The starting design is an antibody Fv that sits on a loop-rich face of the F5/8 type C domain of Discoidin-2, from Dictyostelium discoideum. Every structure and binding effect described here is computed, and none has been measured.

Target sequence: CLANALLNLRSSTDYNADHGVKNSILNFSNSKDASRFDGSESWSSSVLDKNQFIVAGSDSVKHFVAISTQGRGDHDQWVTSYKLRYTLDNVNWVEYNNGEIINANKDRNSIVTINFNPPIKARSIAIHPQTYNNHISLRWELYAL

Starting design: VH: QVQLQESGPGLVKPSETLSLTCTVSGFSLSGFNWHWVRQAPGKGLEWLGVINSHLDTYYNTPFTSRLTISVDTSKNQFSLKLSSVTAADTAVYYCARMRLDYIDHWGQGTLVTVSS VL: EIVLTQSPDFQSVTPKEKVTITCRASQSLRHSLHWYQQKPDQSPKLLIKHALKLVSGIPSRFSGSGSGTDFTLTINSLEAEDAATYYCQQTFHNGYTFGQGTKLEIK

Structure prediction before any mutation:
Amino acid sequence: CLANALLNLRSSTDYNADHGVKNSILNFSNSKDASRFDGSESWSSSVLDKNQFIVAGSDSVKHFVAISTQGRGDHDQWVTSYKLRYTLDNVNWVEYNNGEIINANKDRNSIVTINFNPPIKARSIAIHPQTYNNHISLRWELYAL
Amino acid sequence: QVQLQESGPGLVKPSETLSLTCTVSGFSLSGFNWHWVRQAPGKGLEWLGVINSHLDTYYNTPFTSRLTISVDTSKNQFSLKLSSVTAADTAVYYCARMRLDYIDHWGQGTLVTVSS
Amino acid sequence: EIVLTQSPDFQSVTPKEKVTITCRASQSLRHSLHWYQQKPDQSPKLLIKHALKLVSGIPSRFSGSGSGTDFTLTINSLEAEDAATYYCQQTFHNGYTFGQGTKLEIK
């Protein structure tokens, strides 16, 4: 099983440049170099509603087998539930499992993994936070065959 | 322009409840975290608690049994109630706005004296 | 609970000198530490965010360094208007603790 969540990421909103989607990589943390701050230890949205998302896109169709989610590493903020949408053509989006709300994180650093059976055949997958603790803040990974 | 203004009685008797209101102008309460911080005369800053945009509250541990923070969205205000006060609760009380990670605006502060 | 200990508690300083204030945390904060200035009879004002980043509008003589448990606020070439009390605050945990403060006075 091959993990690959970094092909092309974009988000609905970012709180600011220090909270961008580039910081949404699973286990992202700052360097121990005291002179360096690589941004907050997650993506964080600028808007707090159910319409926020990150899209992970690929140039080719993939068979995704799992998703892992994680909270924000440097503050008590995390997504507590989300929905998934996916697409084969980047135009027509399908709700994963009829819009199932998936329970997510309860702390900063614990990794919560959901397996897809059968795999999701898609070019792009979008994660849509539904509930959260303190702020919509997220790190994540997708795993494909 | 964001302005925060504390209001309430400046004198409270021991064992009674200290009650303060912060009136926010220039922005809606939604989208930010709203804090109360106090400073006893000649002393440092002491964080009391916060209320977030979903009305969840977090209180500093010594105050969890005595402190209540609430909002009135129709008046764009948030409030503090501190019960069973003693002279140790005499302080300047500040309301403050937190952007995601830090406080960026402070109220003017209001002195509350606890005395018989 | 996260405890922040500042040093020194008080310092008498001469204009044009370099001043260094430290903040030590009881556990790692990564970069989730911020510095505030409070002038006499005024509300606090944010100076440095995320340990290292100078806030827009704050004079460049102020700088921050450190991460983890040891943090420093530096004032290069002190000016008379910098006489104030300086506080560190952590946001790593929802307890939002402040250091006890460092008071700078002009000689």

Binder residues are marked HC (heavy chain) or LC (light chain), and unmarked residues belong to the target. Numbering is sequential along each chain.

HC L100 rests among Y15, H19, Q77 and H135, while HC D101 forms a salt bridge with R72. The second HC loop hydrogen-bonds to Y132, N133 and N134. The LC gathers around F37, with salt bridges from LC R30 to E41 and LC K53 to D18. Each round mutates the best design so far, called the parent.

## Round 1

Q: What follows from HC H54Y + HC D101L + LC R30H?

A: The modelled interface deteriorates, and the parent stays. In the parent, HC H54 hydrogen-bonds to Y132, and HC D101 and LC R30 pair with opposite charges. Leucine cannot form a salt bridge and histidine is mostly neutral, so lost charge pairing is a plausible cause. The mutant's placement is too uncertain to reveal new contacts.

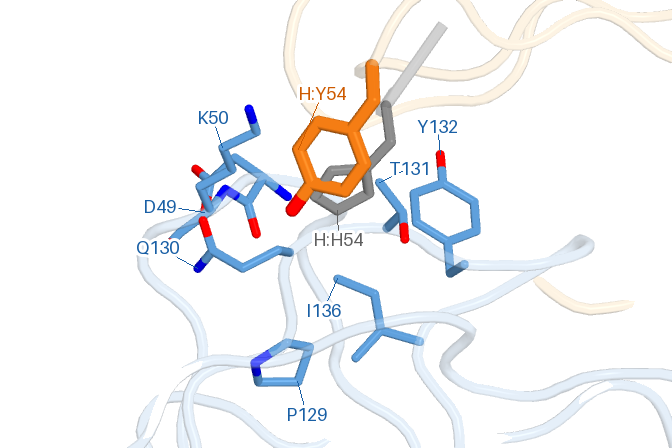
HC H54Y near Q130, T131 and Y132, with the old binder laid onto the new pose; the old side chain is gray, the new one orange and the target blue. Dashes in these pictures mark polar contacts in a single prediction; the text goes by what most predictions agree on, which may be fewer bonds.

## Round 2

Q: How does HC N52T + LC F92Q fare?

A: The pair is expected to hurt and is dropped. It removes the amide that bonds to N134 and the ring that lies against D74 and R108. Either loss could matter, but the mutant cannot be positioned reliably.

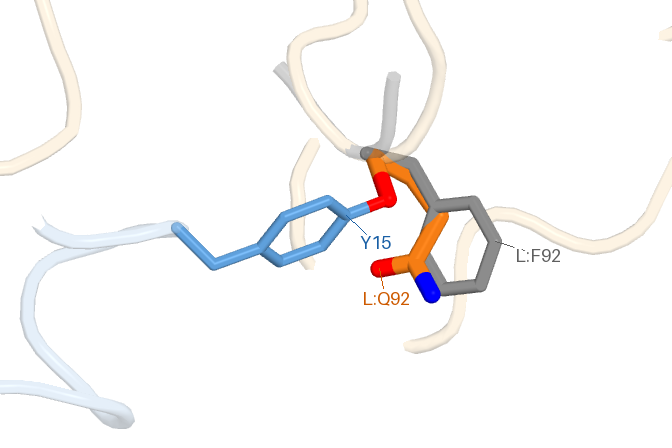
LC F92Q with Y15, the old binder overlaid on the new pose.

## Round 3

Q: What does HC L100P do alone?

A: It improves the modelled interface and enters the parent. Leucine touches Y15, H19, Q77 and H135, with a backbone hydrogen bond to Y15. Proline stays against Y15 and H135, but its backbone bonds to H75 and Q77. Its ring may hold the loop in a useful shape, outweighing the lost bond from HC N52 to N134.

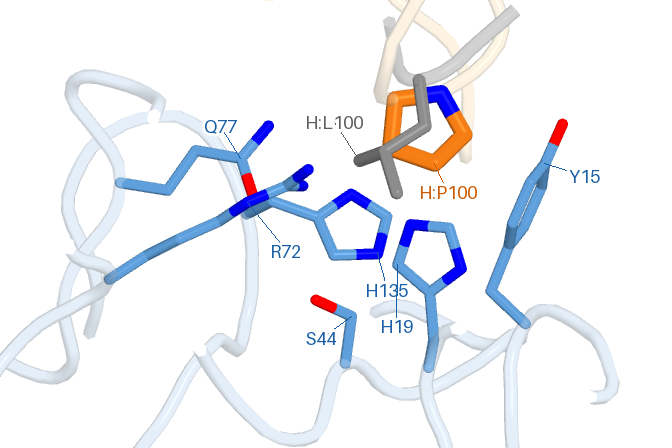
HC L100P among Y15, H19, Q77 and H135.

## Round 4

Q: Where does HC Y58T + HC P100I lead?

A: The prediction hardly moves, so the parent stands. Isoleucine keeps proline's backbone bonds and also reaches H19, so those bonds do not require a ring. The shorter threonine loses the hydrogen bond to N133, and LC L52 loses its contacts. Gains and losses may cancel.

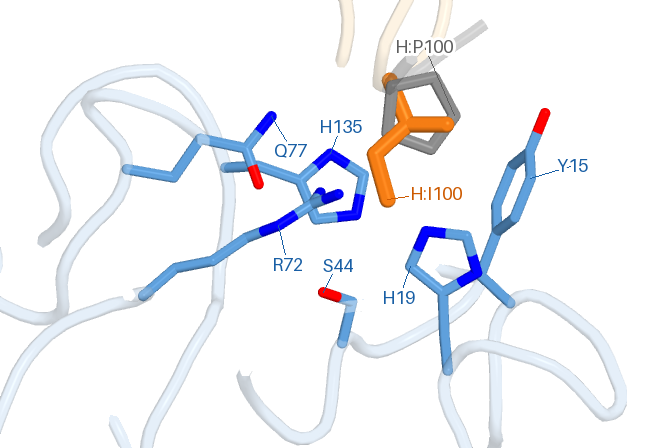
HC P100I beside Y15, H19, Q77 and H135.

## Round 5

Q: What comes of HC H54I + LC L52Q + LC N94K?

A: The modelled interface deteriorates sharply, and the set is discarded. In the parent, HC H54 bonds to Y132, LC L52 covers S35, R36 and F37, and LC N94 bonds to D76 and N134. Each mutation changes polarity or charge, but with no dependable pose, the cause remains open.

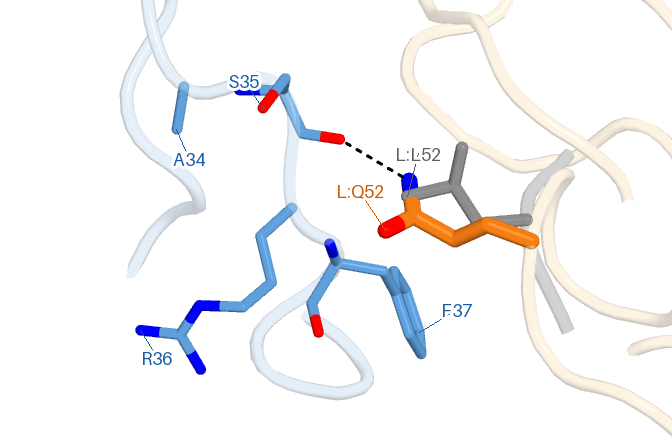
LC L52Q beside A34, S35, R36 and F37.

## Round 6

Q: What happens with HC M98F + HC R99N?

A: Together they are expected to help, and both carry forward. Methionine only grazes H75, whereas phenylalanine settles against it. Asparagine preserves arginine's contact and hydrogen bond with Y15, and the HC P100 backbone gains a bond to R72. An aromatic ring plausibly suits the histidine, though neither mutation is tested alone.

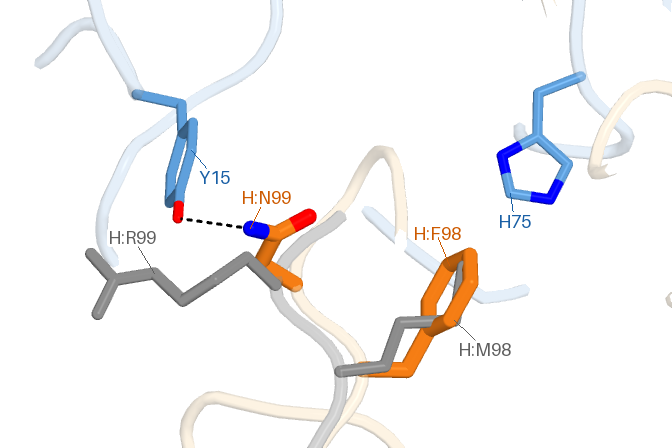
HC M98F + HC R99N with Y15 and H75.

## Round 7

Q: How does the parent respond to HC P100L + LC F92Q?

A: Its modelled interface deteriorates greatly, so neither is kept. Glutamine retains the backbone bond to R108 but gives up the ring's packing against D74 and R108. Leucine still fills its site but loses the backbone bond to H75. Both are suspects: LC F92Q also features in round 2, and leucine trails proline in round 3.

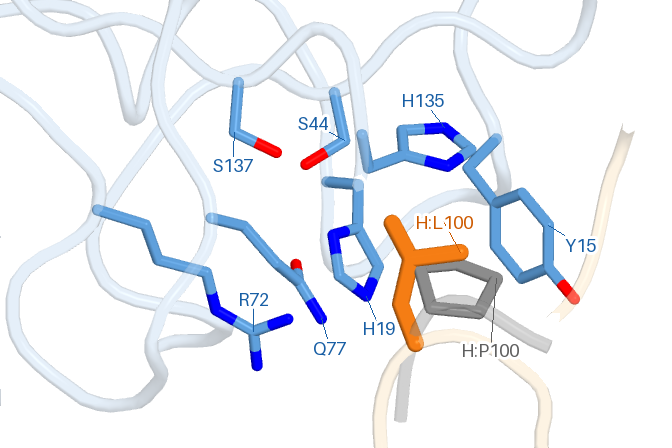
HC P100L among Y15, H19, R72, Q77 and H135.

## Round 8

Q: What is the effect of HC N33E + HC S53N + HC H54N?

A: The modelled interface improves, making this the new parent. HC E33 replaces a bond to the N134 backbone with bonds to H75 and N134. HC positions 53 and 54, formerly bonded to Y132, now both bond to the N134 backbone. HC N53 also touches L48, and HC N54 bonds to the Y132 backbone. Amides both donate and accept hydrogen bonds, which may suit this exposed main chain.

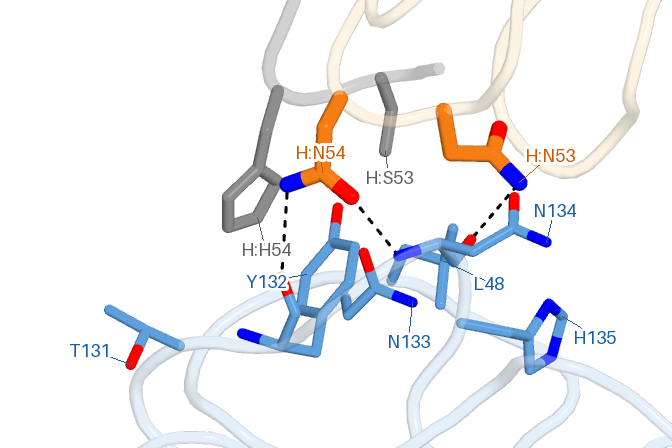
HC S53N + HC H54N near L48, Y132, N133 and N134.

## Round 9

Q: What about HC G31K + LC S32V + LC L52I?

A: This combination is expected to hurt and is set aside. Lysine reaches L48, which glycine scarcely meets, while valine, like serine, only brushes D74. Isoleucine trades S35 for F37. Meanwhile HC N53 loses L48 and a bond to N134, and HC E33 loses its N134 bond. Lysine may disturb that network, although other contacts are gained.

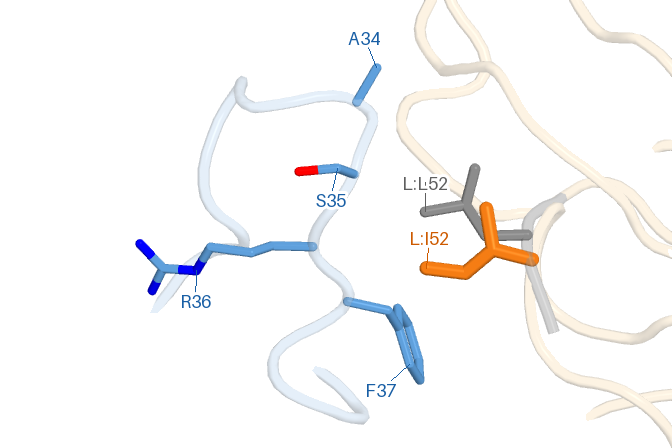
LC L52I alongside S35, R36 and F37.

## Round 10

Q: How does HC D56T + LC H50L + LC L52Y compare?

A: It comes out about level and is not adopted. Threonine gives up only a faint contact with N133, and leucine meets F37 as histidine does. Tyrosine leaves S35 but lies against R36 and F37, bonding to the latter's backbone. Lost bonds from LC T91 and LC Y96 to H75 may offset this.

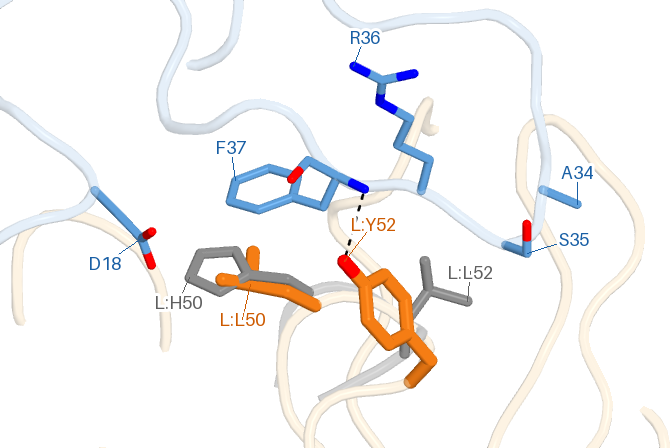
LC H50L + LC L52Y near D18, S35, R36 and F37.

## Round 11

Q: What results from LC H31V + LC S32R?

A: No clear change is predicted, and the parent remains. Valine keeps F37 but loses histidine's bond to the R36 backbone. Arginine turns a marginal contact with D74 into a salt bridge, yet also approaches the positive R72. Repulsion and lost hydrogen bonds may balance the attraction.

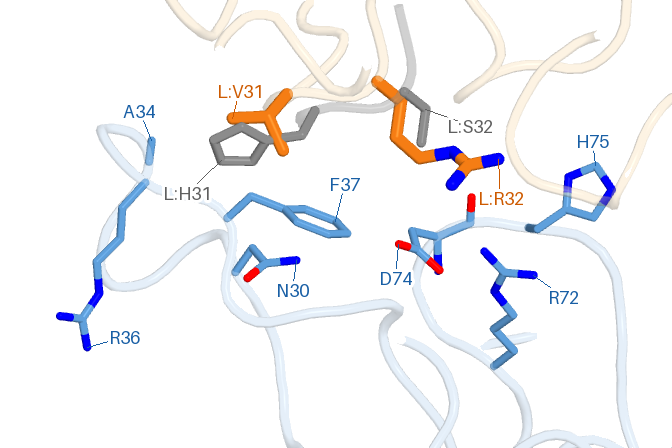
LC H31V + LC S32R with R36, F37, R72 and D74.

## Round 12

Q: What does HC E33P + HC P100D bring?

A: The modelled interface holds steady, and the parent is retained. Proline forfeits glutamate's bonds to H75 and N134. Aspartate, replacing a ring that leans on Y15, bonds to H19 and forms a salt bridge with R72. That site apparently accommodates a negative charge too.

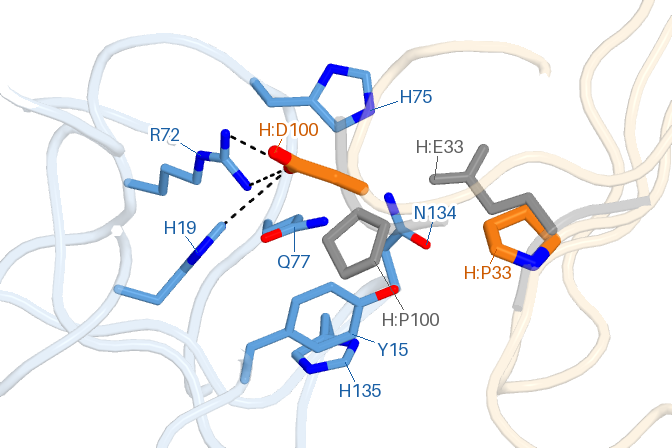
HC E33P + HC P100D near H19, R72, H75 and N134.

## Round 13

Q: How does HC E33M + HC P100I turn out?

A: The pair is expected to help slightly and joins the parent. Methionine exchanges glutamate's hydrogen bonds for packing against H75. Isoleucine extends proline's Y15 contact to H19 and H135, keeps the backbone bond to R72 and adds one to Q77. Fuller packing may explain the edge, but isoleucine brings no net gain with another partner in round 4, so the credit stays with the pair.

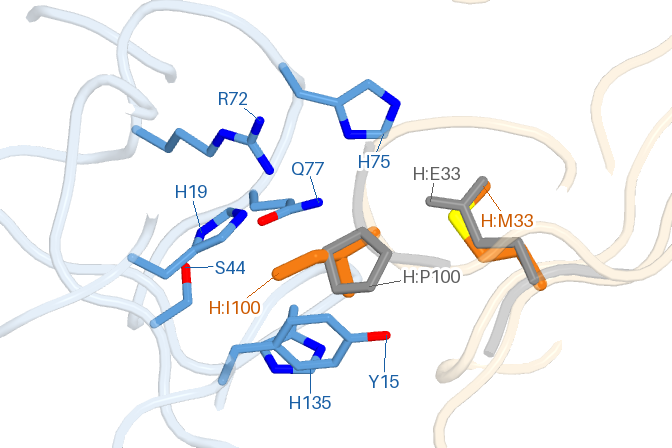
HC E33M + HC P100I among Y15, H19, H75 and H135.

## Round 14

Q: What is predicted for LC L52I + LC N94S?

A: The result is essentially a tie, leaving the parent in place. Isoleucine keeps R36 and F37 but loses S35, and serine drops asparagine's bond to D76. These contacts seem dispensable here, unless a new contact from HC M33 to N134 compensates.

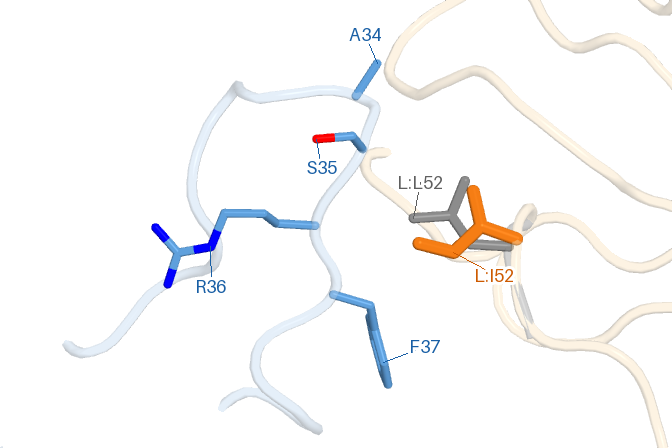
LC L52I next to A34, S35, R36 and F37.

## Round 15

Q: Where does HC F32Y + HC I100P leave the design?

A: The modelled interface is much the same, and the parent is unchanged. Phenylalanine only skims Y15, and tyrosine finds no lasting partner. Proline loses H19 but adds a backbone bond to H75, perhaps an even trade.

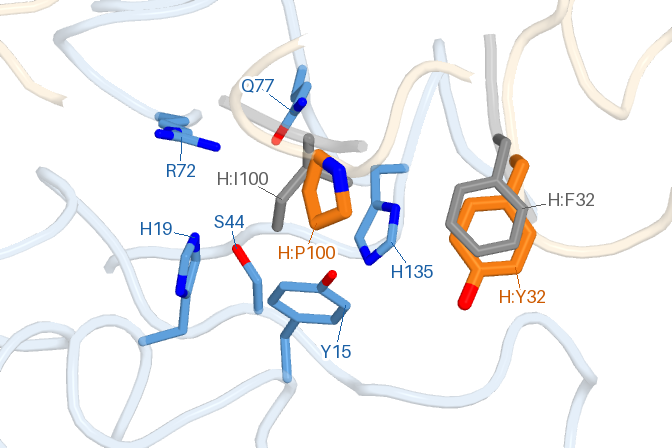
HC F32Y + HC I100P near Y15, H19, R72 and H135.

## What the target wants

The best design comes from round 13. It carries HC N33M + HC S53N + HC H54N + HC M98F + HC R99N + HC L100I with the original LC, and its confidently modelled interface is far better than the starting one.

Final design: VH: QVQLQESGPGLVKPSETLSLTCTVSGFSLSGFMWHWVRQAPGKGLEWLGVINNNLDTYYNTPFTSRLTISVDTSKNQFSLKLSSVTAADTAVYYCARFNIDYIDHWGQGTLVTVSS VL: EIVLTQSPDFQSVTPKEKVTITCRASQSLRHSLHWYQQKPDQSPKLLIKHALKLVSGIPSRFSGSGSGTDFTLTINSLEAEDAATYYCQQTFHNGYTFGQGTKLEIK

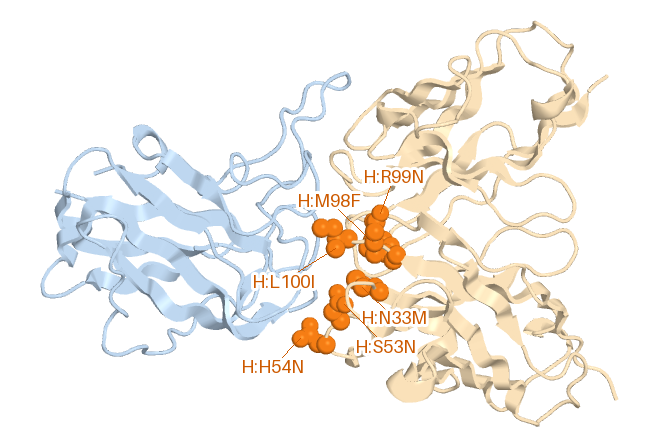
The final complex, with the target pale blue, the binder pale orange and side chains that differ from the start as orange spheres.

At the centre, the predictions favor isoleucine or proline at HC 100, set against Y15 and H135 with backbone bonds to R72 and Q77. Leucine looks less suitable, while aspartate is tolerated in one combination. They favor phenylalanine at HC 98 and methionine at HC 33 against H75, and asparagines at HC 52 to 54 around N134, though these preferences rest on grouped mutations.

On the LC, the favored designs keep an aromatic ring at position 92 near D74 and R108, and a nonpolar side chain at position 52 beside R36 and F37. They also preserve the salt bridges from HC D101 to R72 and LC R30 to E41. The predictions discourage removing those charges together or placing glutamine at LC 92, and possibly at LC 52. An extra hydrogen bond or salt bridge need not raise predicted affinity when it costs contacts elsewhere.